# Reshaping a nanobody against a PLAT domain-containing protein

Our target is a PLAT domain-containing protein from Proteaceae: MGMSVKDHHLFFFFALVLSSAIVAQCDDCVYTVLVKTGSNIKGGTDSIISLNLSSADGDSLEISNLVSWGGLGGPGRDYFERGNVDLFRGKAKCLKTPVCAMKLTSDGSGRHHGWFCKYVDVASDRAHQHFTVEQWLAKDAPPFELQAIRNNCSHGLKNHRKLQQQQIPSDFTII

Our starting nanobody, numbered sequentially along the chain: QVQLQESGGGLVQAGGSLRLSCAASGNTRRLLLLGWYRQAPGKEREFVAAIWIGDATAYADSVKGRFTISRDNAKNTVYLQMNSLKPEDTAVYYCASLNYDYWGQGTQVTVSS

The two are predicted to dock like this:
Amino acid sequence: MGMSVKDHHLFFFFALVLSSAIVAQCDDCVYTVLVKTGSNIKGGTDSIISLNLSSADGDSLEISNLVSWGGLGGPGRDYFERGNVDLFRGKAKCLKTPVCAMKLTSDGSGRHHGWFCKYVDVASDRAHQHFTVEQWLAKDAPPFELQAIRNNCSHGLKNHRKLQQQQIPSDFTII
Amino acid sequence: QVQLQESGGGLVQAGGSLRLSCAASGNTRRLLLLGWYRQAPGKEREFVAAIWIGDATAYADSVKGRFTISRDNAKNTVYLQMNSLKPEDTAVYYCASLNYDYWGQGTQVTVSS
Repeated sequence: MGMSVKDHHLFFFFALVLSSAIVAQCDDCVYTVLVKTGSNIKGGTDSIISLNLSSADGDSLEISNLVSWGGLGGPGRDYFERGNVDLFRGKAKCLKTPVCAMKLTSDGSGRHHGWFCKYVDVASDRAHQHFTVEQWLAKDAPPFELQAIRNNCSHGLKNHRKLQQQQIPSDFTII
Repeated sequence: QVQLQESGGGLVQAGGSLRLSCAASGNTRRLLLLGWYRQAPGKEREFVAAIWIGDATAYADSVKGRFTISRDNAKNTVYLQMNSLKPEDTAVYYCASLNYDYWGQGTQVTVSS
């Protein structure tokens, strides 16, 4: 209801609940996220982990709590423990072009509030993207950041040109 | 449309082994993620294992070290090797595409004590 009082929404809002449902939420896609936690001492976390995914056209989606959004181990799993591979699957806004950037965030809460993340993999019906992290998300370990930001959007374009110029080995399968 | 067909279920004694297969057919070109869920009577469906592009794997804690997921891309088939089976592994096992919302019809696994 953020539209001006002059808009047609006042006339349609009461009678046409359909317009809000159609306009806002028709475009959902299935995303699967794999997160590898390092085996470092105290590398696991009890903190809430969120993930923002974005694409080259500036479009983005937000997952404010990976566990509640789509944790595949169920509510009893100790997510983000040392050495874990954790898998998350859920619906979110469809990005129009493939994911190429992410922001991974820990809220720093809980008893084990530092976290070493090795990587994040993201897959949907349109693409697979790997994000190397290799970073503490912690207040008390270098780099003393609760976020990891990875942007491969321009690197993806540059890497594509480089690889074509350098003769890439052909023994990898790509979808 | 993608079709997923499970096979290999059956009755086995505790401590035994079974190998489940999931054959994918149809528009399989974009199947990046396949996995297994299971559902015991009266319980919610739970994740078992998945295999990712590049052969990375994920397992539920209850099966880690006992079950192995693998893939044969030439046959569009994913396998679940289940060793050291326990009665609590008794369930209907479903193959699923995790990057689409496609599910097989399930195969029964029964582990007797």

Every structure and every effect on binding here is a computer prediction, not a measurement.

## R29K

We begin in the binder's CDR1 with R29K, and computed binding holds level. R29 only grazes target I175, and lysine finds no lasting partner. The binder's neighbouring R30 loses its hydrogen bond to the backbone of target D125, at no apparent cost. The starting design remains our baseline.

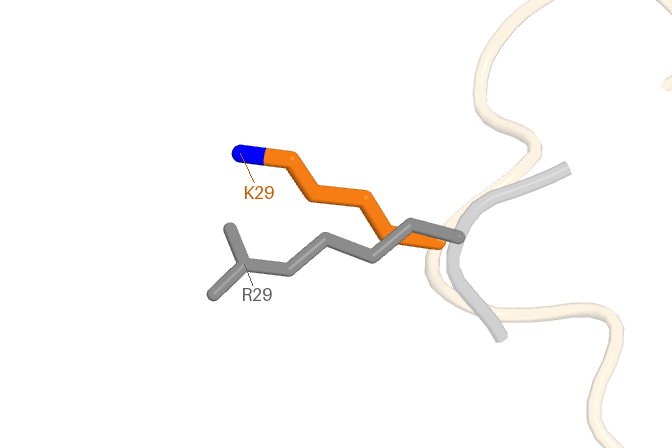
R29K is shown with no target residue near enough to draw; in these close-ups the old side chain is gray, the new one orange and the target blue. In every panel, a dashed line is a polar contact in that particular model; a bond that most other predictions lack is treated as absent in the text.

## R30Y

Next door we try R30Y, and the variant ranks higher. The arginine bonded to the backbone of target D125 and lay against I175. Tyrosine instead rests on target R126, while the binder's Y100 gains hydrogen bonds to D125 and the R126 backbone. An aromatic ring is a plausible partner for arginine, though the benefit could also be indirect. R30Y enters the baseline.

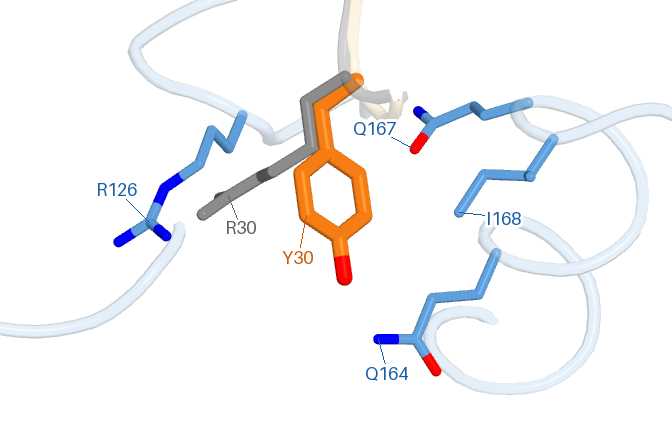
R30Y, with the old binder overlaid on the new pose, beside target R126, Q164, Q167 and I168.

## R29F, Y30R, W52F and Y100L

With R29F, Y30R, W52F and Y100L together, the prediction is about even. Neither F29 nor R30 holds on to the target. In CDR2, W52 covered target T32, L34, L87, D121 and A123 and hydrogen-bonded to D121; the smaller phenylalanine keeps only the leucines. In CDR3, L100 still touches target D125 but lacks the tyrosine's hydrogen bonds. The contacts don't explain why these losses cost so little, and we keep the baseline.

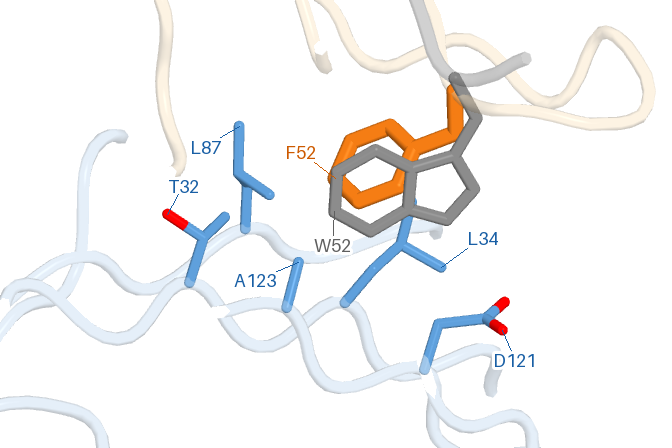
W52F beside target T32, L34, L87, D121 and A123.

## I53S and Y100L

Pairing I53S with Y100L leaves the ranking essentially unchanged. Serine gives up the isoleucine's contact with target Q167, and L100 again touches D125 without hydrogen bonding. The binder repositions, bringing its W52 against target V122 and H128. We adopt neither substitution, but Y100's hydrogen bonds are starting to look dispensable.

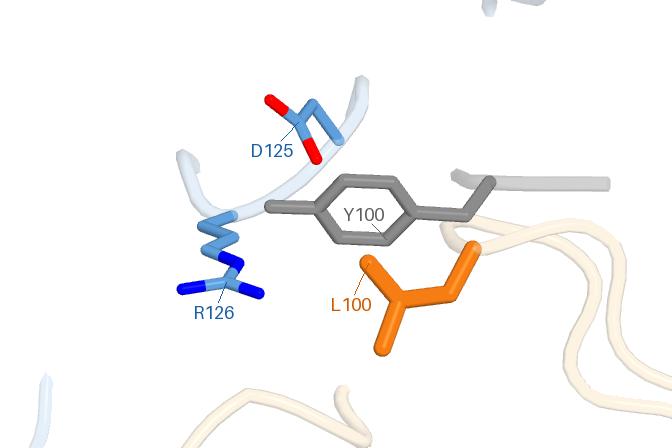
Y100L beside target D125 and R126.

## Y100Q

Now take Y100Q alone: computed binding goes up. Glutamine stays against target D125 but loses the tyrosine's hydrogen bonds to R89, D125 and R126. As the binder resettles, its D101 reaches target V30, while its L98 and N99 each give up some contact. A flexible polar side chain may suit this charged loop, but the contacts alone don't account for the gain. We carry Y100Q forward.

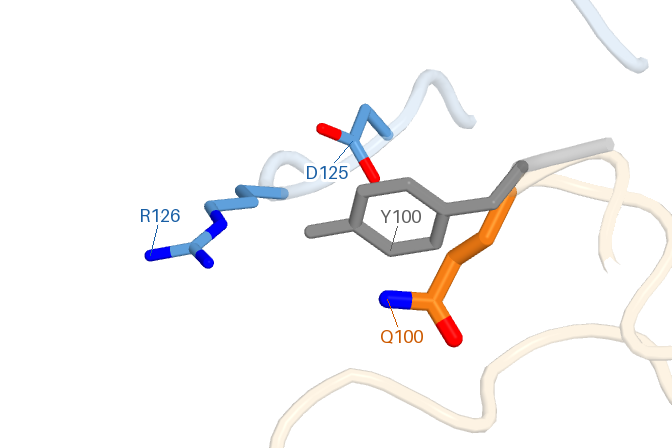
Y100Q beside target D125 and R126.

## L32Y and W52F

The variant combining L32Y and W52F comes out ahead in the prediction. In CDR1, L32 touched target A123 and H128; tyrosine stretches along R126, A127 and H128. F52 sits against target D121, A123 and H128, leaving the leucines that tryptophan reached. Elsewhere, the binder's A56 meets target L34, its Y59 backbone bonds to R77, and its N99 regains A123.

Tyrosine's broad face plausibly fits the target loop, although we cannot divide the credit between the substitutions. Both join the baseline.

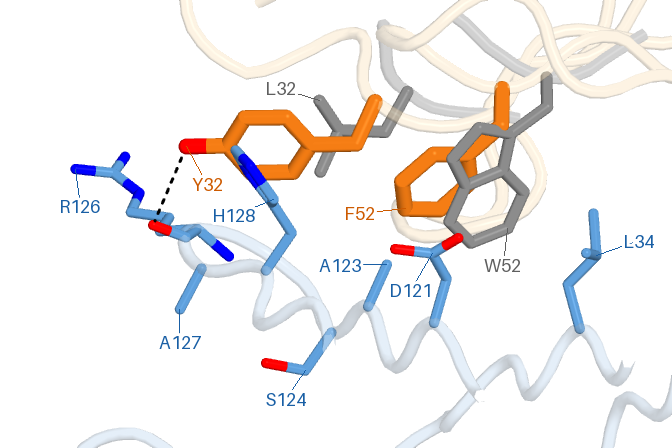
W52F and L32Y beside target L34, D121, A123, S124, R126, A127 and H128.

## A50L, T57I, L98F and D101E

When we introduce A50L, T57I, L98F and D101E, the modelled interface deteriorates. L50 presses more fully on target L87, and I57, like the threonine, only brushes V85. F98 keeps the leucine's hold on target R89, adds L72 and L87, and bonds through its backbone to T32. But D101's salt bridge to target R89 disappears, with the longer glutamate lying against V30 instead.

The binder also moves. The lost charge pair or the added bulk could be responsible, so more hydrophobic contact is no guarantee of a better prediction. The baseline stands.

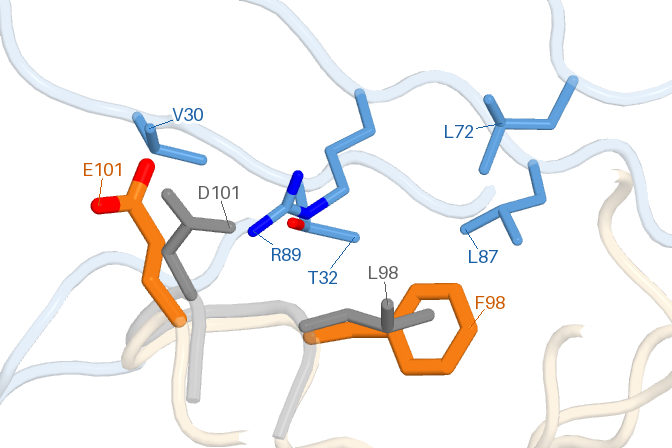
L98F and D101E beside target V30, T32, L72, L87 and R89.

## A56N

Back in CDR2, A56N ranks alongside the baseline. Alanine touched target L34, whereas asparagine leans on Y119 and hydrogen-bonds to both Y119 and D121. The new bonds may only repay the lost nonpolar contact and the cost of shedding water. We keep alanine.

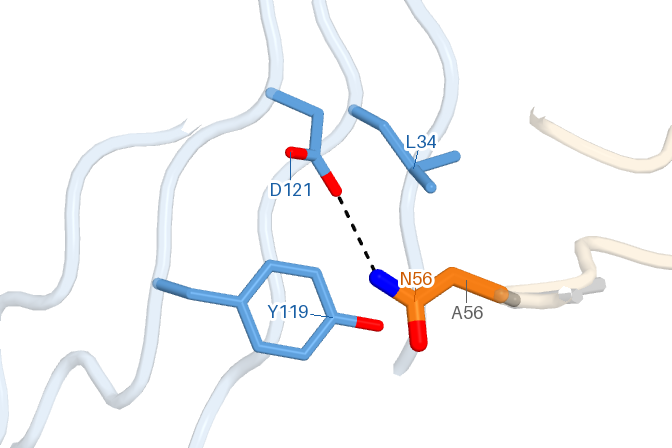
A56N beside target L34, Y119 and D121.

## Y30L, L33F, I53V and N99H

For Y30L, L33F, I53V and N99H together, computed binding goes down sharply. L30 lets go of target R126, F33 trades T32 and L87 for A123, and V53 stays marginal. N99 made hydrogen bonds to the backbone of target S124 and D125; histidine remains nearby but makes none of them. The binder shifts, and its Y32 slips off target R126 and A127.

My inference is that the grip on this target loop matters, though no single substitution can be blamed. We take none forward.

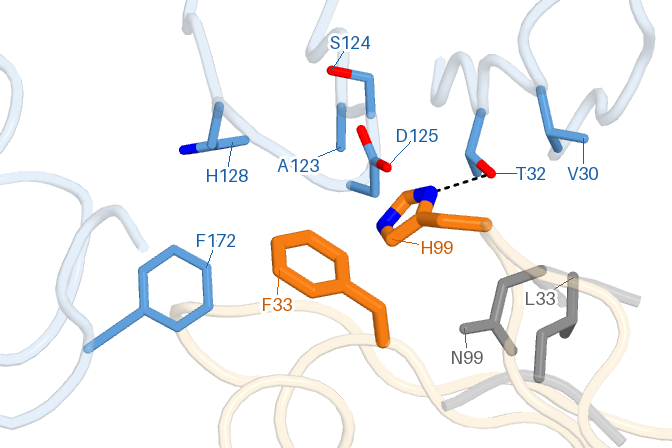
N99H and L33F beside target V30, T32, A123, S124, D125, H128 and F172.

## G54N

On its own, G54N makes no real difference to the prediction. This CDR2 glycine had no consistent partner, and asparagine adds a hydrogen bond to target D121. An amide suits a carboxylate, but water can bond to both, which may explain the flat result. The baseline keeps its glycine.

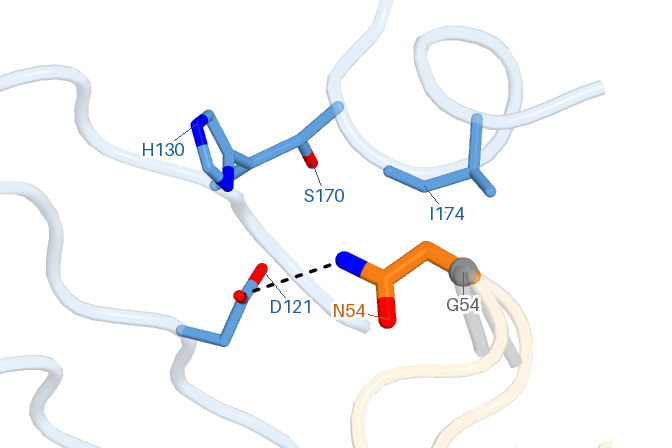
G54N beside target D121, H130, S170 and I174.

## Y59T

With Y59T, again in CDR2, computed binding stays about where it was. The backbone hydrogen bond to target R77 fades to a glancing contact, while the binder's A58 settles against target L87. The ring seems inessential here, but replacing it gains nothing, so Y59 stays.

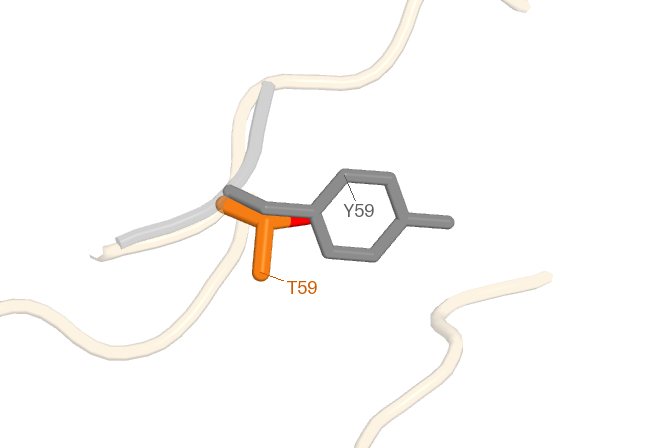
Y59T, with no target residue near enough to draw.

## Y30E

Returning to CDR1, we find that Y30E ranks lower. Glutamate lies against target R126 as tyrosine did, but forms no salt bridge, and the binder's Q100 gains a bond to the D125 backbone. Because target D125 is acidic, a negative charge here may meet repulsion without a compensating partner. We retain tyrosine.

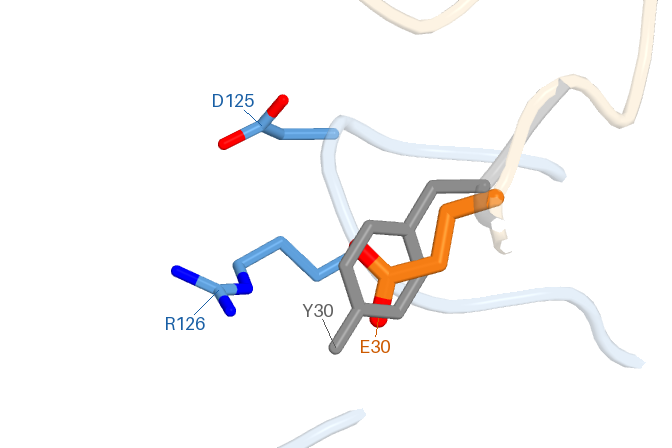
Y30E beside target D125 and R126.

## Y30A and T57G

Trimming side chains with Y30A and T57G produces a tie in the prediction. Alanine only skims target D125 and R126, and glycine is as peripheral to target V85 as threonine was. This suggests that the ring at binder position 30 is not essential, and that glutamate's problem was more likely its charge. The baseline is unchanged.

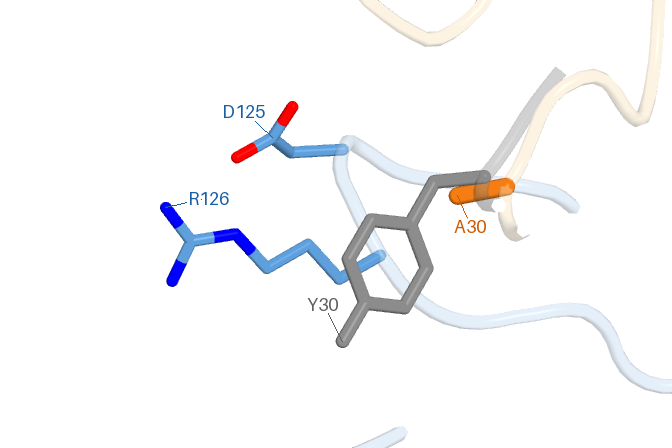
Y30A beside target D125 and R126.

## Y32T, L33M, Y59W and N99F

The combination of Y32T, L33M, Y59W and N99F comes out far behind in the prediction. No reliable binding arrangement emerges, so we cannot read new contacts. In the baseline, the binder's L33 meets target T32 and L87, its Y59 bonds to R77, and its Y32 and N99 together hold the stretch from A123 to H128. Replacing both of those loop partners is a plausible cause, though unproven. We set this variant aside.

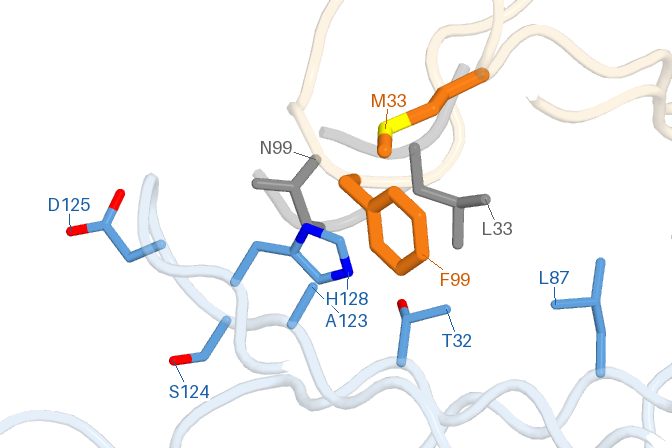
N99F and L33M in an uncertain placement beside target T32, L87, A123, S124, D125 and H128.

## Y30N, L33V, G54N and A56N

With Y30N, L33V, G54N and A56N, the modelled interface improves. N30 exchanges the contact with target R126 for a hydrogen bond to the D125 backbone. The smaller V33 keeps target T32 and releases L87, and the binder's F52 now reaches both, with its A58 also touching L87. N54 and N56 both hydrogen-bond to target D121, resting against H128 and Y119 respectively. Some contacts with target R77 and D125 are lost elsewhere.

Remember that G54N and A56N were each neutral alone. They may cooperate, or the CDR1 substitutions may supply the gain. The whole set becomes the baseline.

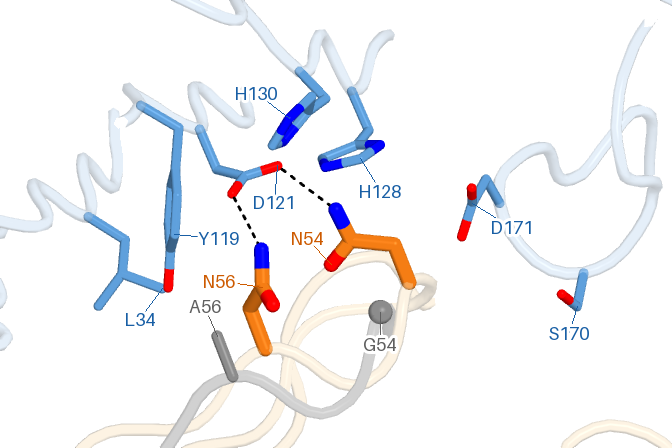
A56N and G54N beside target L34, Y119, D121, H128, H130, S170 and D171.

## F52Y and N56R

After F52Y and N56R, computed binding goes down. Y52 keeps much of the phenylalanine's footprint and adds a hydrogen bond to target T32, while the binder's L98 loses its backbone bond to that same residue. R56 turns the hydrogen bond with target D121 into a salt bridge and touches L34 as well as Y119.

These contacts look attractive, but burying a hydroxyl or a charge beside leucines may cost more than it returns. We stay with F52 and N56.

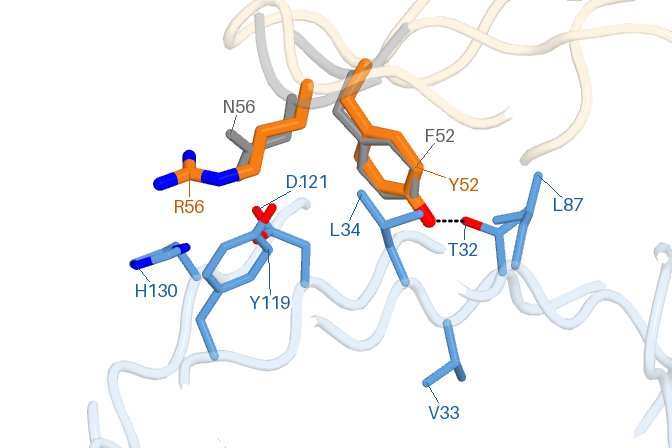
F52Y and N56R beside target T32, V33, L34, L87, Y119, D121 and H130.

## N30R, N54L, A58F and L98E

A variant carrying N30R, N54L, A58F and L98E ranks much lower. R30 loses the bond to the target's D125 backbone and brings its positive charge close to R126. L54 gives up the bond to target D121 and lies against H128, H130 and P169. F58 spreads from target L87 across L72, R77, V85 and D86. E98 forms a salt bridge with target R89 but loses the backbone bond to T32.

Charge repulsion and lost hydrogen bonds may outweigh the new contacts, though these effects are not separated. The baseline is kept.

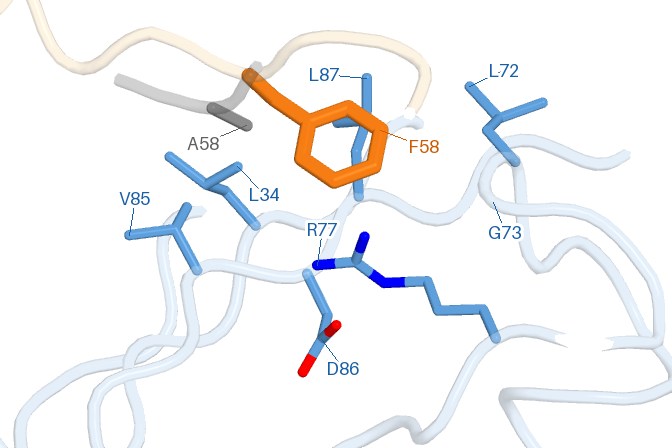
A58F beside target L34, L72, G73, R77, V85, D86 and L87.

## What this target wants

The best design carries R30N, L32Y, L33V, W52F, G54N, A56N and Y100Q. It ranks far higher than the start, and its interface is predicted with confidence.

Its sequence is: QVQLQESGGGLVQAGGSLRLSCAASGNTRNLYVLGWYRQAPGKEREFVAAIFINDNTAYADSVKGRFTISRDNAKNTVYLQMNSLKPEDTAVYYCASLNQDYWGQGTQVTVSS

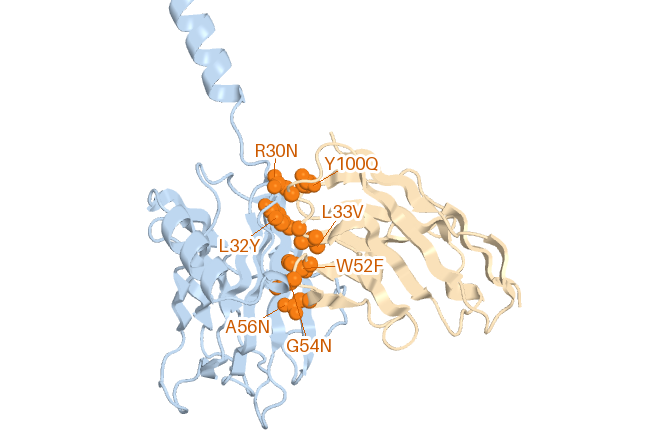
The final complex, with the target pale blue, the binder pale orange and side chains that differ from the start as orange spheres.

On the target's strands, the predictions favor a hydrophobic centre: the binder's F52 over target T32, L34 and L87, supported by binder V33, A58 and framework F47. Beside it, they favor small neutral hydrogen-bond donors, the binder's N54 and N56, facing target D121.

Along the target's A123 to H128 stretch, they favor an aromatic side chain at binder position 32 and asparagines at 30 and 99 that bond to the target backbone. Glutamine is preferred to tyrosine at binder position 100. At the edges, the binder's D61 and D101 pair with target R77 and R89, and the backbone of its L98 bonds to target T32 and R89.

The predictions argue against glutamate at binder position 30. More tentatively, because these substitutions came in groups, they discourage arginine at 30 or 56, a hydroxyl on the ring at 52, rings at 99, and losing the salt bridge from 101. Throughout, an extra hydrogen bond or a larger side chain is not enough by itself to raise computed binding.